User: An isoleucine on one of the target's helices sits among several side chains of a minibinder. The target is a SufBD protein from Eubacteriales, possibly just one domain of it.

Target sequence: MEDLDQLVANLTAPVNKVGCGAMRELEAIAQTSDQVYPYFDHFLALLDHPNSLVRNRALTLAAQNARWDGEGKLDRDLDRYLAHINDEKPITARQCIQNLSHILAAKPHLAPKIREALEGADFTRYPDSMAPLLQRDAIKILKQIDAISEIDRNEQ

Starting binder: NELAKEAQELIDFMENQGFRKSLIRAAKRLKERLKNGEADKDDVSAAVDRAFDLLRKGLHSSDDDD

Modelled complex:
């Protein structure tokens, strides 16, 4: 068993290689078990970190552990997560938007709020090199949400 | 140079995600081309898009950089 306390502490290590390694190990564990889920509130707290690379790790780990979040911690703090659709760093915003795919797979009931956040986003705040990529990411997630709505209509 | 700064942000992200060295070197070469006026915003967009596509597919890391 990995020392999970140490791996989680390493997410904010000053050396990026250490933080990356910790994120990769925690991700791997989350694919097959809920052993990392007790740290979910810590991942949510890291969403406010001033370092965008730490925020990227937090966004990823929260999304990857959404499948284990039977307690609804992500549901309660969803606005904090979705704020990063408008993250100051466009690469971090892209990471947030793309990770919404994992959240939707685990928690399709969150789709209306995710749609609202994506439709309200203004990607023209980002450079011309990046804005079209974010818009395309948002459209892809909105299409996934539309597919969920089709399933719900057919099951009623 | 604003585009070169964007390329540096991509390099930092790629290092943070554990991208193999050959991909990081390509992003570093792009940054140098941007500084020299030999690349443009479309090259930055394509590099960022490719990096995210590789990450999504799990094809970003490699043993050849070990």

How do they meet?

Reply: That isoleucine, Ile91, touches Leu10 and Phe13 from the binder's first helix and Phe52 from its third. Nearby on the target are the nonpolar Leu53, Met130 and Leu133 and the positively charged Arg57, Lys89, Arg94 and Arg136. All structures and outcomes here are computed from modelled interfaces, not measured.

User: Does mutating the binder's leucine 10 to phenylalanine undermine what the starting design does well?

Reply: Yes, predicted binding weakens. Both side chains rest against the target's Ile91, so the contacts don't explain the loss. The rigid ring may fit this spot less well than leucine.

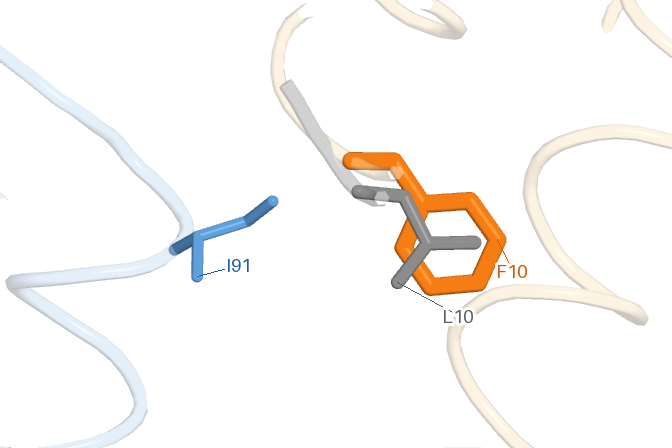
Leucine 10 to phenylalanine beside the target's Ile91, with the old side chain gray, the new one orange and target residues blue. The close-ups each come from a single predicted structure, whose polar contacts are dashed; the description keeps to bonds found in a majority of the models.

User: With glutamate 2 to lysine and asparagine 16 to aspartate, is the binder stronger or weaker?

Reply: Neither; it is predicted to be comparable. Position 2 has no lasting target contact either way. The binder's Asp16 still lies against the target's Leu53 and replaces a hydrogen bond to Arg57 with a salt bridge. The cost of stripping water from those charges may offset their attraction.

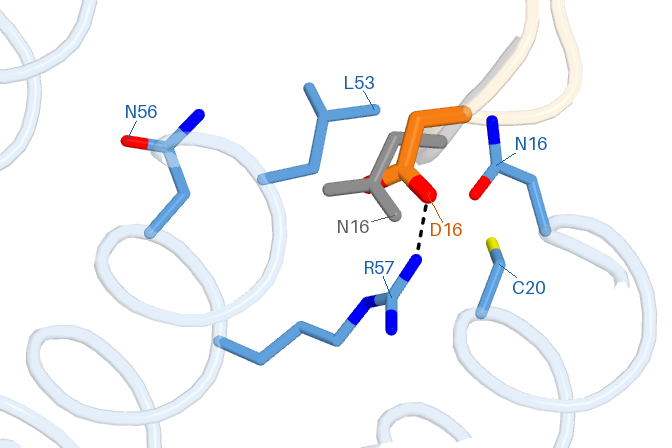
Asparagine 16 to aspartate, with the target's Leu53 and Arg57.

User: Does the design with aspartate 49 to lysine and phenylalanine 52 to glutamine bind more tightly than the running best?

Reply: No, modelled binding is weaker. Lys49 still touches the target's Leu133 but loses the salt bridge to Arg136. Gln52 hydrogen-bonds to the target's Arg94 and Gln95, giving up the ring's contacts with Ile91 and Gln98. Either mutation could be responsible.

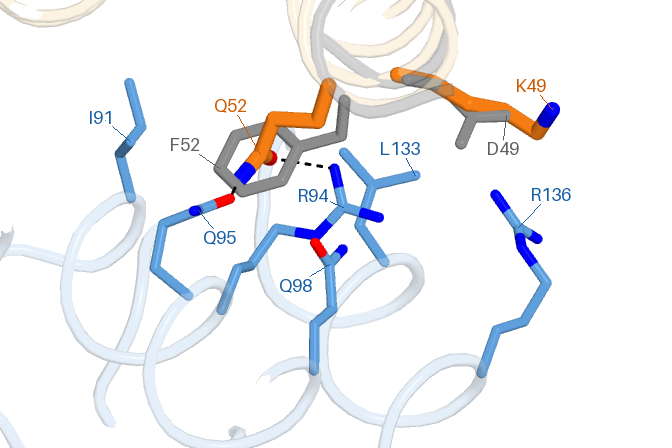
Phenylalanine 52 to glutamine and aspartate 49 to lysine, with the target's Ile91, Arg94, Gln95 and Arg136.

User: Does glutamine 17 to arginine make a better binder?

Reply: No, the prediction is much the same. Gln17 only grazes the target's Cys20, Met23 and Asn56. Arginine lies against Met23, forms a salt bridge with Glu27 and hydrogen-bonds to Gln95. The extra contacts bring no evident gain, perhaps because pinning down a flexible side chain has a cost.

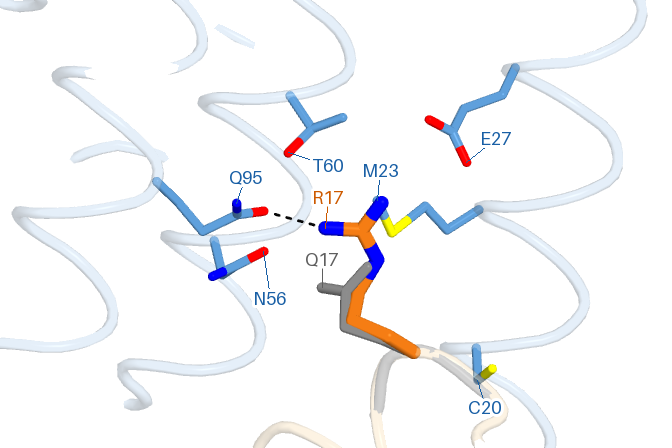
Glutamine 17 to arginine, with the target's Met23, Glu27 and Gln95.

User: Describe how the design with phenylalanine 13 to isoleucine binds compared with the running best.

Reply: It is predicted to bind far more weakly, with no reliable placement on the target. Phe13 lies against the target's Ile91 and Gln95. Isoleucine is also nonpolar, but shorter and branched near the backbone, so it probably cannot fill the same space.

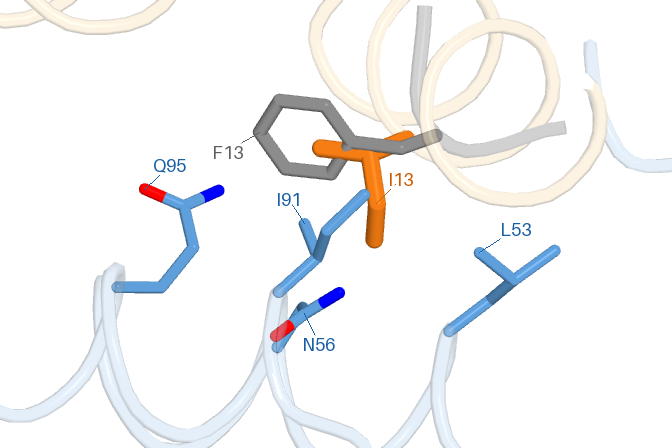
Phenylalanine 13 to isoleucine, with the target's Ile91 and Gln95.

User: I'm tempted to drop glutamate 9 to valine. Would I miss a better binder?

Reply: No, drop it; predicted binding declines. Glu9 forms a salt bridge with the target's Lys89, whereas valine merely brushes Ile91. That slight nonpolar contact seems a poor exchange for the complementary charge.

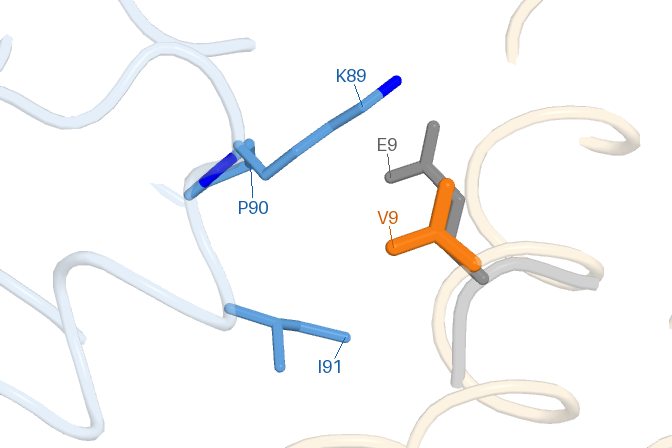
Glutamate 9 to valine, with the target's Lys89, Pro90 and Ile91.

User: Does glutamine 17 to lysine undermine the running best?

Reply: No, it keeps pace in the predictions. Lysine turns a glancing contact into packing against the target's Met23 and hydrogen bonds to Asn56, Thr60 and Gln95. Meanwhile, the binder's Glu6 picks up the target's Met130, and Glu9 trades its salt bridge for packing against Lys89 and Pro90. Gains and losses may cancel.

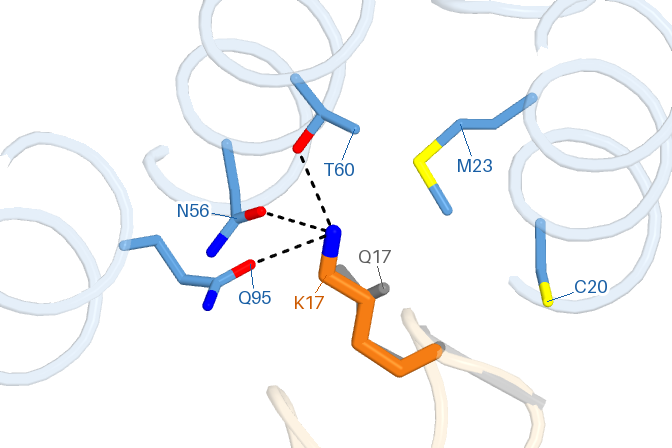
Glutamine 17 to lysine, with the target's Met23, Asn56, Thr60 and Gln95.

User: Would asparagine 16 to glutamate with phenylalanine 52 to methionine be stronger or weaker?

Reply: Weaker, as modelled. Glu16 keeps the target's Leu53 and turns the Arg57 hydrogen bond into a salt bridge. Met52 keeps Ile91 and Arg94 but touches Gln95 instead of Gln98, and the binder's Leu10 loses Ile91. Packing there may be looser without the ring, though the two mutations cannot be separated.

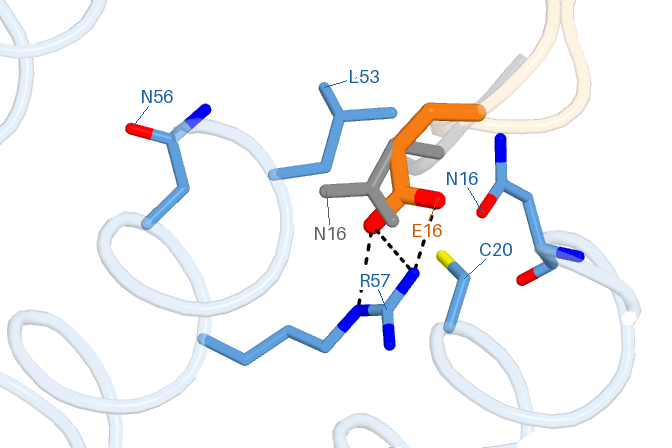
Asparagine 16 to glutamate, with the target's Leu53 and Arg57.

User: Does valine 44 to alanine with phenylalanine 52 to arginine bind more tightly than the running best?

Reply: No, predicted binding is much weaker, and no dependable complex emerges. Alanine shortens the side chain that touches the target's Ser129, while arginine puts a positive charge where the ring meets Ile91, Arg94 and Gln98. This pair alone cannot show which matters more.

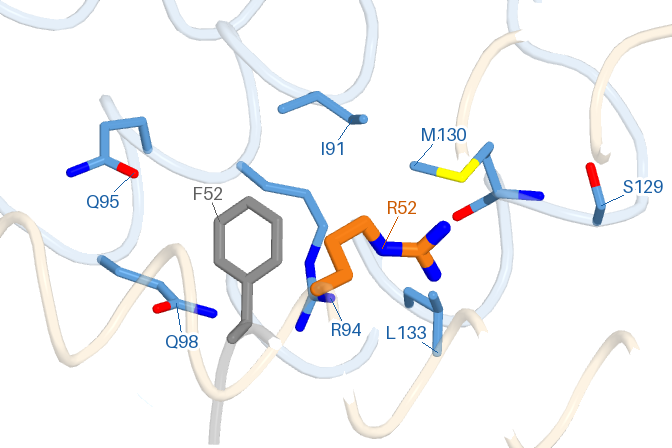
Phenylalanine 52 to arginine, with the design laid onto the earlier pose near the target's Ile91, Arg94 and Gln98.

User: Does phenylalanine 52 to arginine by itself make a better binder?

Reply: No, a far worse one by prediction, again without a trustworthy pose. This mutation therefore suffices for a large loss, leaving the effect of Ala44 unknown. Arginine probably covers the target's Ile91 poorly and is repelled by Arg94.

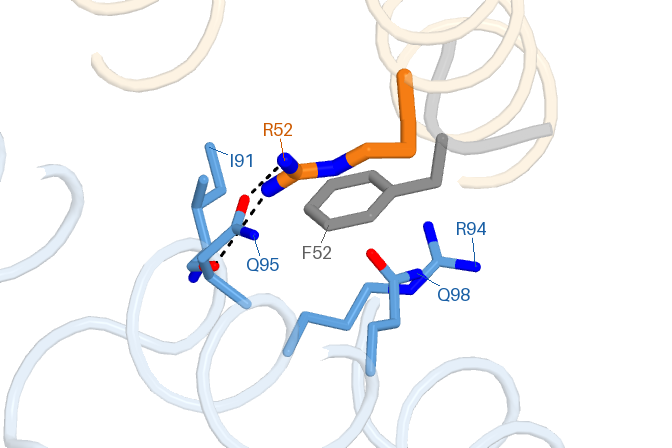
Phenylalanine 52 to arginine, with the target's Ile91, Arg94, Gln95 and Gln98.

User: How does glutamate 9 to lysine compare with the running best?

Reply: Expected binding is far weaker, with no convincing docked position. A positive charge replaces the salt-bridge partner of the target's Lys89. Repulsion would explain why reversing the charge costs more than removing it with valine.

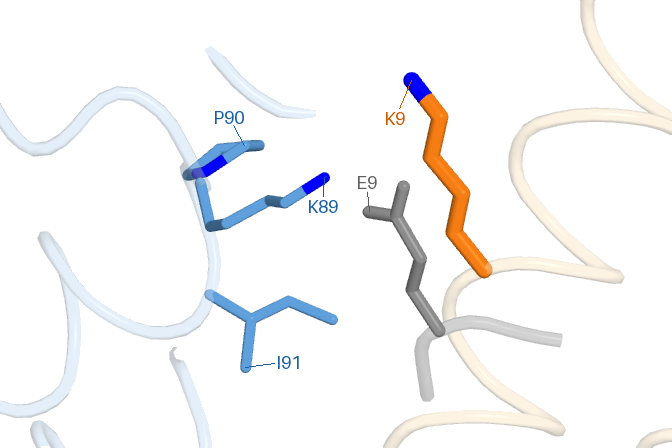
Glutamate 9 to lysine, with the target's Lys89 and Pro90.

User: If I drop glutamate 15 to proline with aspartate 49 to serine, do I miss a better binder?

Reply: No, predicted binding falls sharply and the pose becomes uncertain. Glu15 hardly reaches the target's Cys20, but proline lacks the backbone hydrogen a helix needs and could distort the binder's first helix. Serine removes the charge paired with the target's Arg136. Either or both may be to blame.

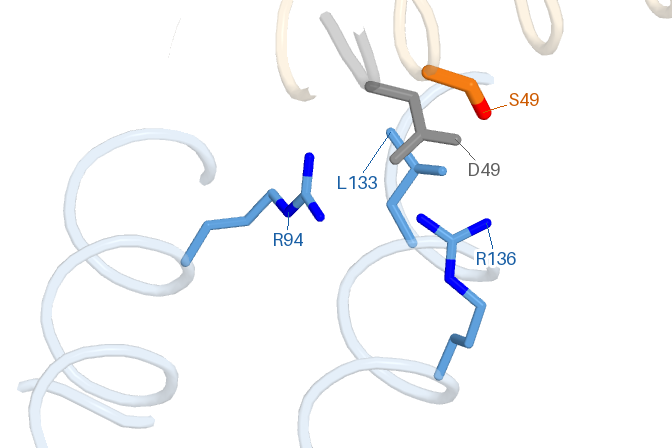
Aspartate 49 to serine, with the design laid onto the earlier pose near the target's Arg94, Leu133 and Arg136.

User: Does leucine 55 to phenylalanine undermine the running best?

Reply: Yes, modelled binding is weaker. Both residues only skim the target's Gln95. The binder's Glu6 and Glu9 rearrange as they do with Lys17, losing the salt bridge to the target's Lys89. That design holds level, so these contacts don't readily explain the decline.

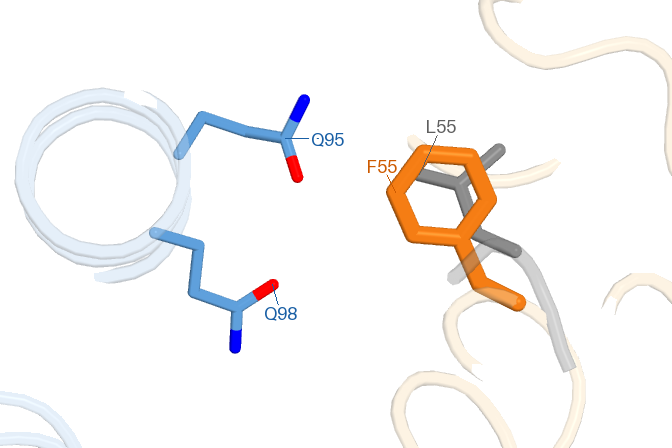
Leucine 55 to phenylalanine, with the target's Gln95 and Gln98.

User: With phenylalanine 13 to tryptophan, is the binder stronger or weaker?

Reply: Stronger by prediction, and this becomes the running best. Trp13 keeps the contact with the target's Ile91, and its ring nitrogen can donate the hydrogen bond that now forms with Gln95. Taken with the isoleucine result, this suggests the spot favors a broad aromatic surface.

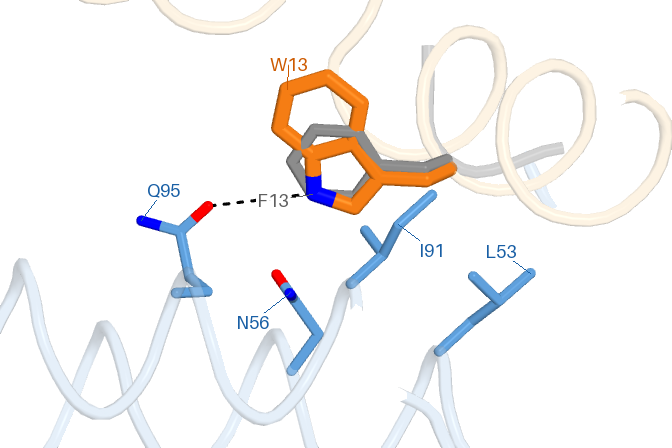
Phenylalanine 13 to tryptophan, with the target's Leu53, Ile91 and Gln95.

User: Does adding asparagine 16 to phenylalanine bind more tightly than that running best?

Reply: Yes, it is predicted to bind more tightly, so Phe16 is carried forward with Trp13. Asparagine touches the target's Leu53 and hydrogen-bonds to Arg57. The ring spreads across Leu53, Val54 and Arg57, with a backbone hydrogen bond to Arg57.

Elsewhere, Trp13 gains the target's Leu53 but loses its Gln95 hydrogen bond, and Phe52 gains Gln95. The binder's Ser45 and Asp49 stop packing against Ser129 and Leu133, respectively. Burying more nonpolar surface probably outweighs those losses.

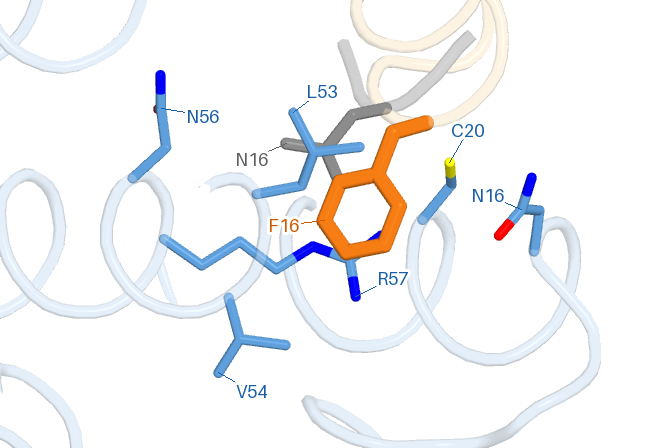
Asparagine 16 to phenylalanine, with the target's Leu53, Val54 and Arg57.

User: Does phenylalanine 16 to histidine make a better binder?

Reply: No, a much worse one in the predictions. Histidine touches the target's Cys20, Leu53 and Arg57 and hydrogen-bonds to Arg57, but loses Val54. The binder's Gln17 gains hydrogen bonds to the target's Arg24 and Ser45 packs against Ser129 again, while Asp49 loses a salt bridge to Arg94. A smaller, polar ring seems a poor match for this patch.

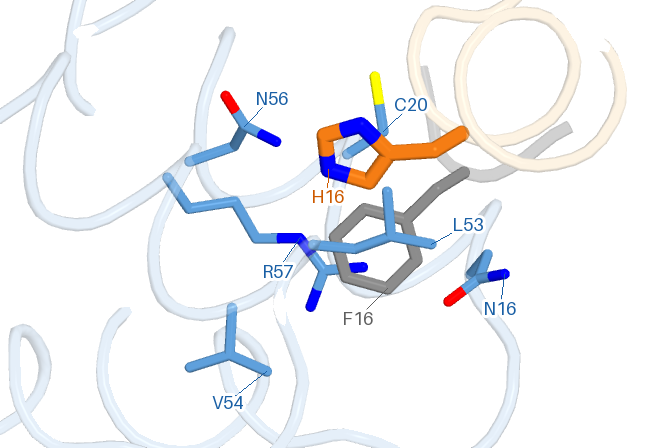
Phenylalanine 16 to histidine, with the target's Cys20, Leu53, Val54 and Arg57.

User: Describe how alanine 4 to valine compares with the running best.

Reply: It is expected to bind about equally well. Neither residue holds a contact with the target. The binder's Asp49 regains the target's Leu133 without evident benefit, and Ala4 stays.

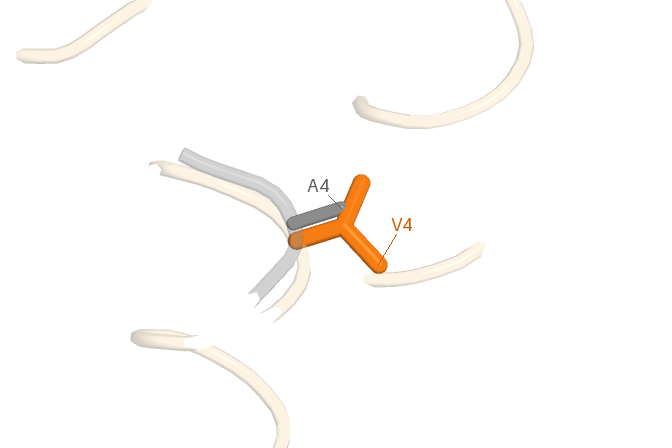
Alanine 4 to valine, with no target residue close enough to draw.

User: I'm tempted to drop phenylalanine 16 to glutamine with arginine 56 to threonine. Would I miss a better binder?

Reply: No, computed binding drops steeply. Gln16 touches the target's Cys20, Leu53 and Arg57 and hydrogen-bonds to Asn56, Arg57 and the Leu53 backbone, but loses Val54. The binder's residue 56 scarcely meets the target's Gln98 either way, and Asp49 regains Leu133. The histidine result points toward the missing phenylalanine, though threonine may contribute.

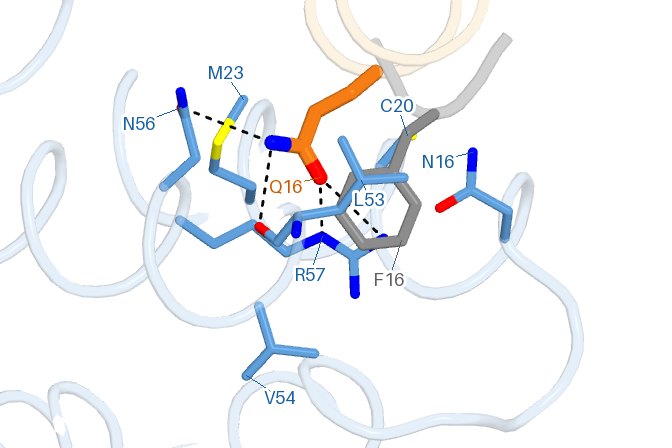
Phenylalanine 16 to glutamine, with the target's Leu53, Val54, Asn56 and Arg57.

User: Does glutamine 17 to arginine with leucine 59 to glutamate undermine the running best?

Reply: No, it builds on it; predicted binding improves and both mutations are kept. Where glutamine grazes the target's Cys20 and Asn56, Arg17 lies against Met23 and forms a salt bridge with Glu27. Position 59, in a binder loop, has no lasting target contact before or after. Arg17 alone makes no clear difference in the starting design, so the gain could come from its new neighbors, from Glu59 or from the combination.

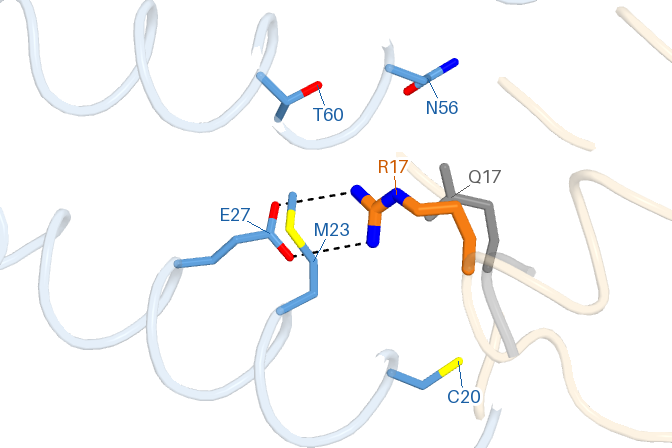
Glutamine 17 to arginine, with the target's Cys20, Met23 and Glu27.

User: Which design is best overall?

Reply: This last one, carrying Trp13, Phe16, Arg17 and Glu59. It is predicted to bind far better than the start, with a confidently modelled interface.

Final binder: NELAKEAQELIDWMEFRGFRKSLIRAAKRLKERLKNGEADKDDVSAAVDRAFDLLRKGEHSSDDDD

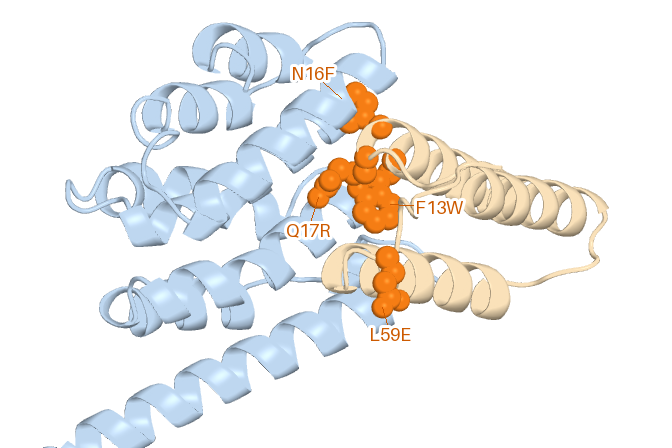
The final complex, with the target pale blue, the binder pale orange and side chains that differ from the start as orange spheres.

User: What does this target want from a binder?

Reply: The predictions favor large aromatic side chains over its nonpolar patches: Trp13 on the target's Leu53 and Ile91, Phe16 across Leu53, Val54 and Arg57, and Phe52 against Ile91, Arg94, Gln95 and Gln98. Beside Ile91, binder position 10 does better with leucine than phenylalanine.

Around that core, they favor complementary charge, most clearly the binder's Glu9 opposite the target's Lys89. Asp49 pairs with the target's Arg94 and Arg136, and Arg17 with Glu27, though neither is shown to help on its own. The binder's Glu6, Lys41, Val44 and Ser45 meet the target's loop from Pro127 to Ser129, and Val48 covers Met130 and Leu133, but their individual importance is untested.

The predictions argue against positive charge at binder positions 9 and 52, isoleucine at 13, phenylalanine at 55, polar replacements for Phe16 and, less certainly, proline within the first helix. Extra hydrogen bonds do not appear to make up for lost aromatic packing.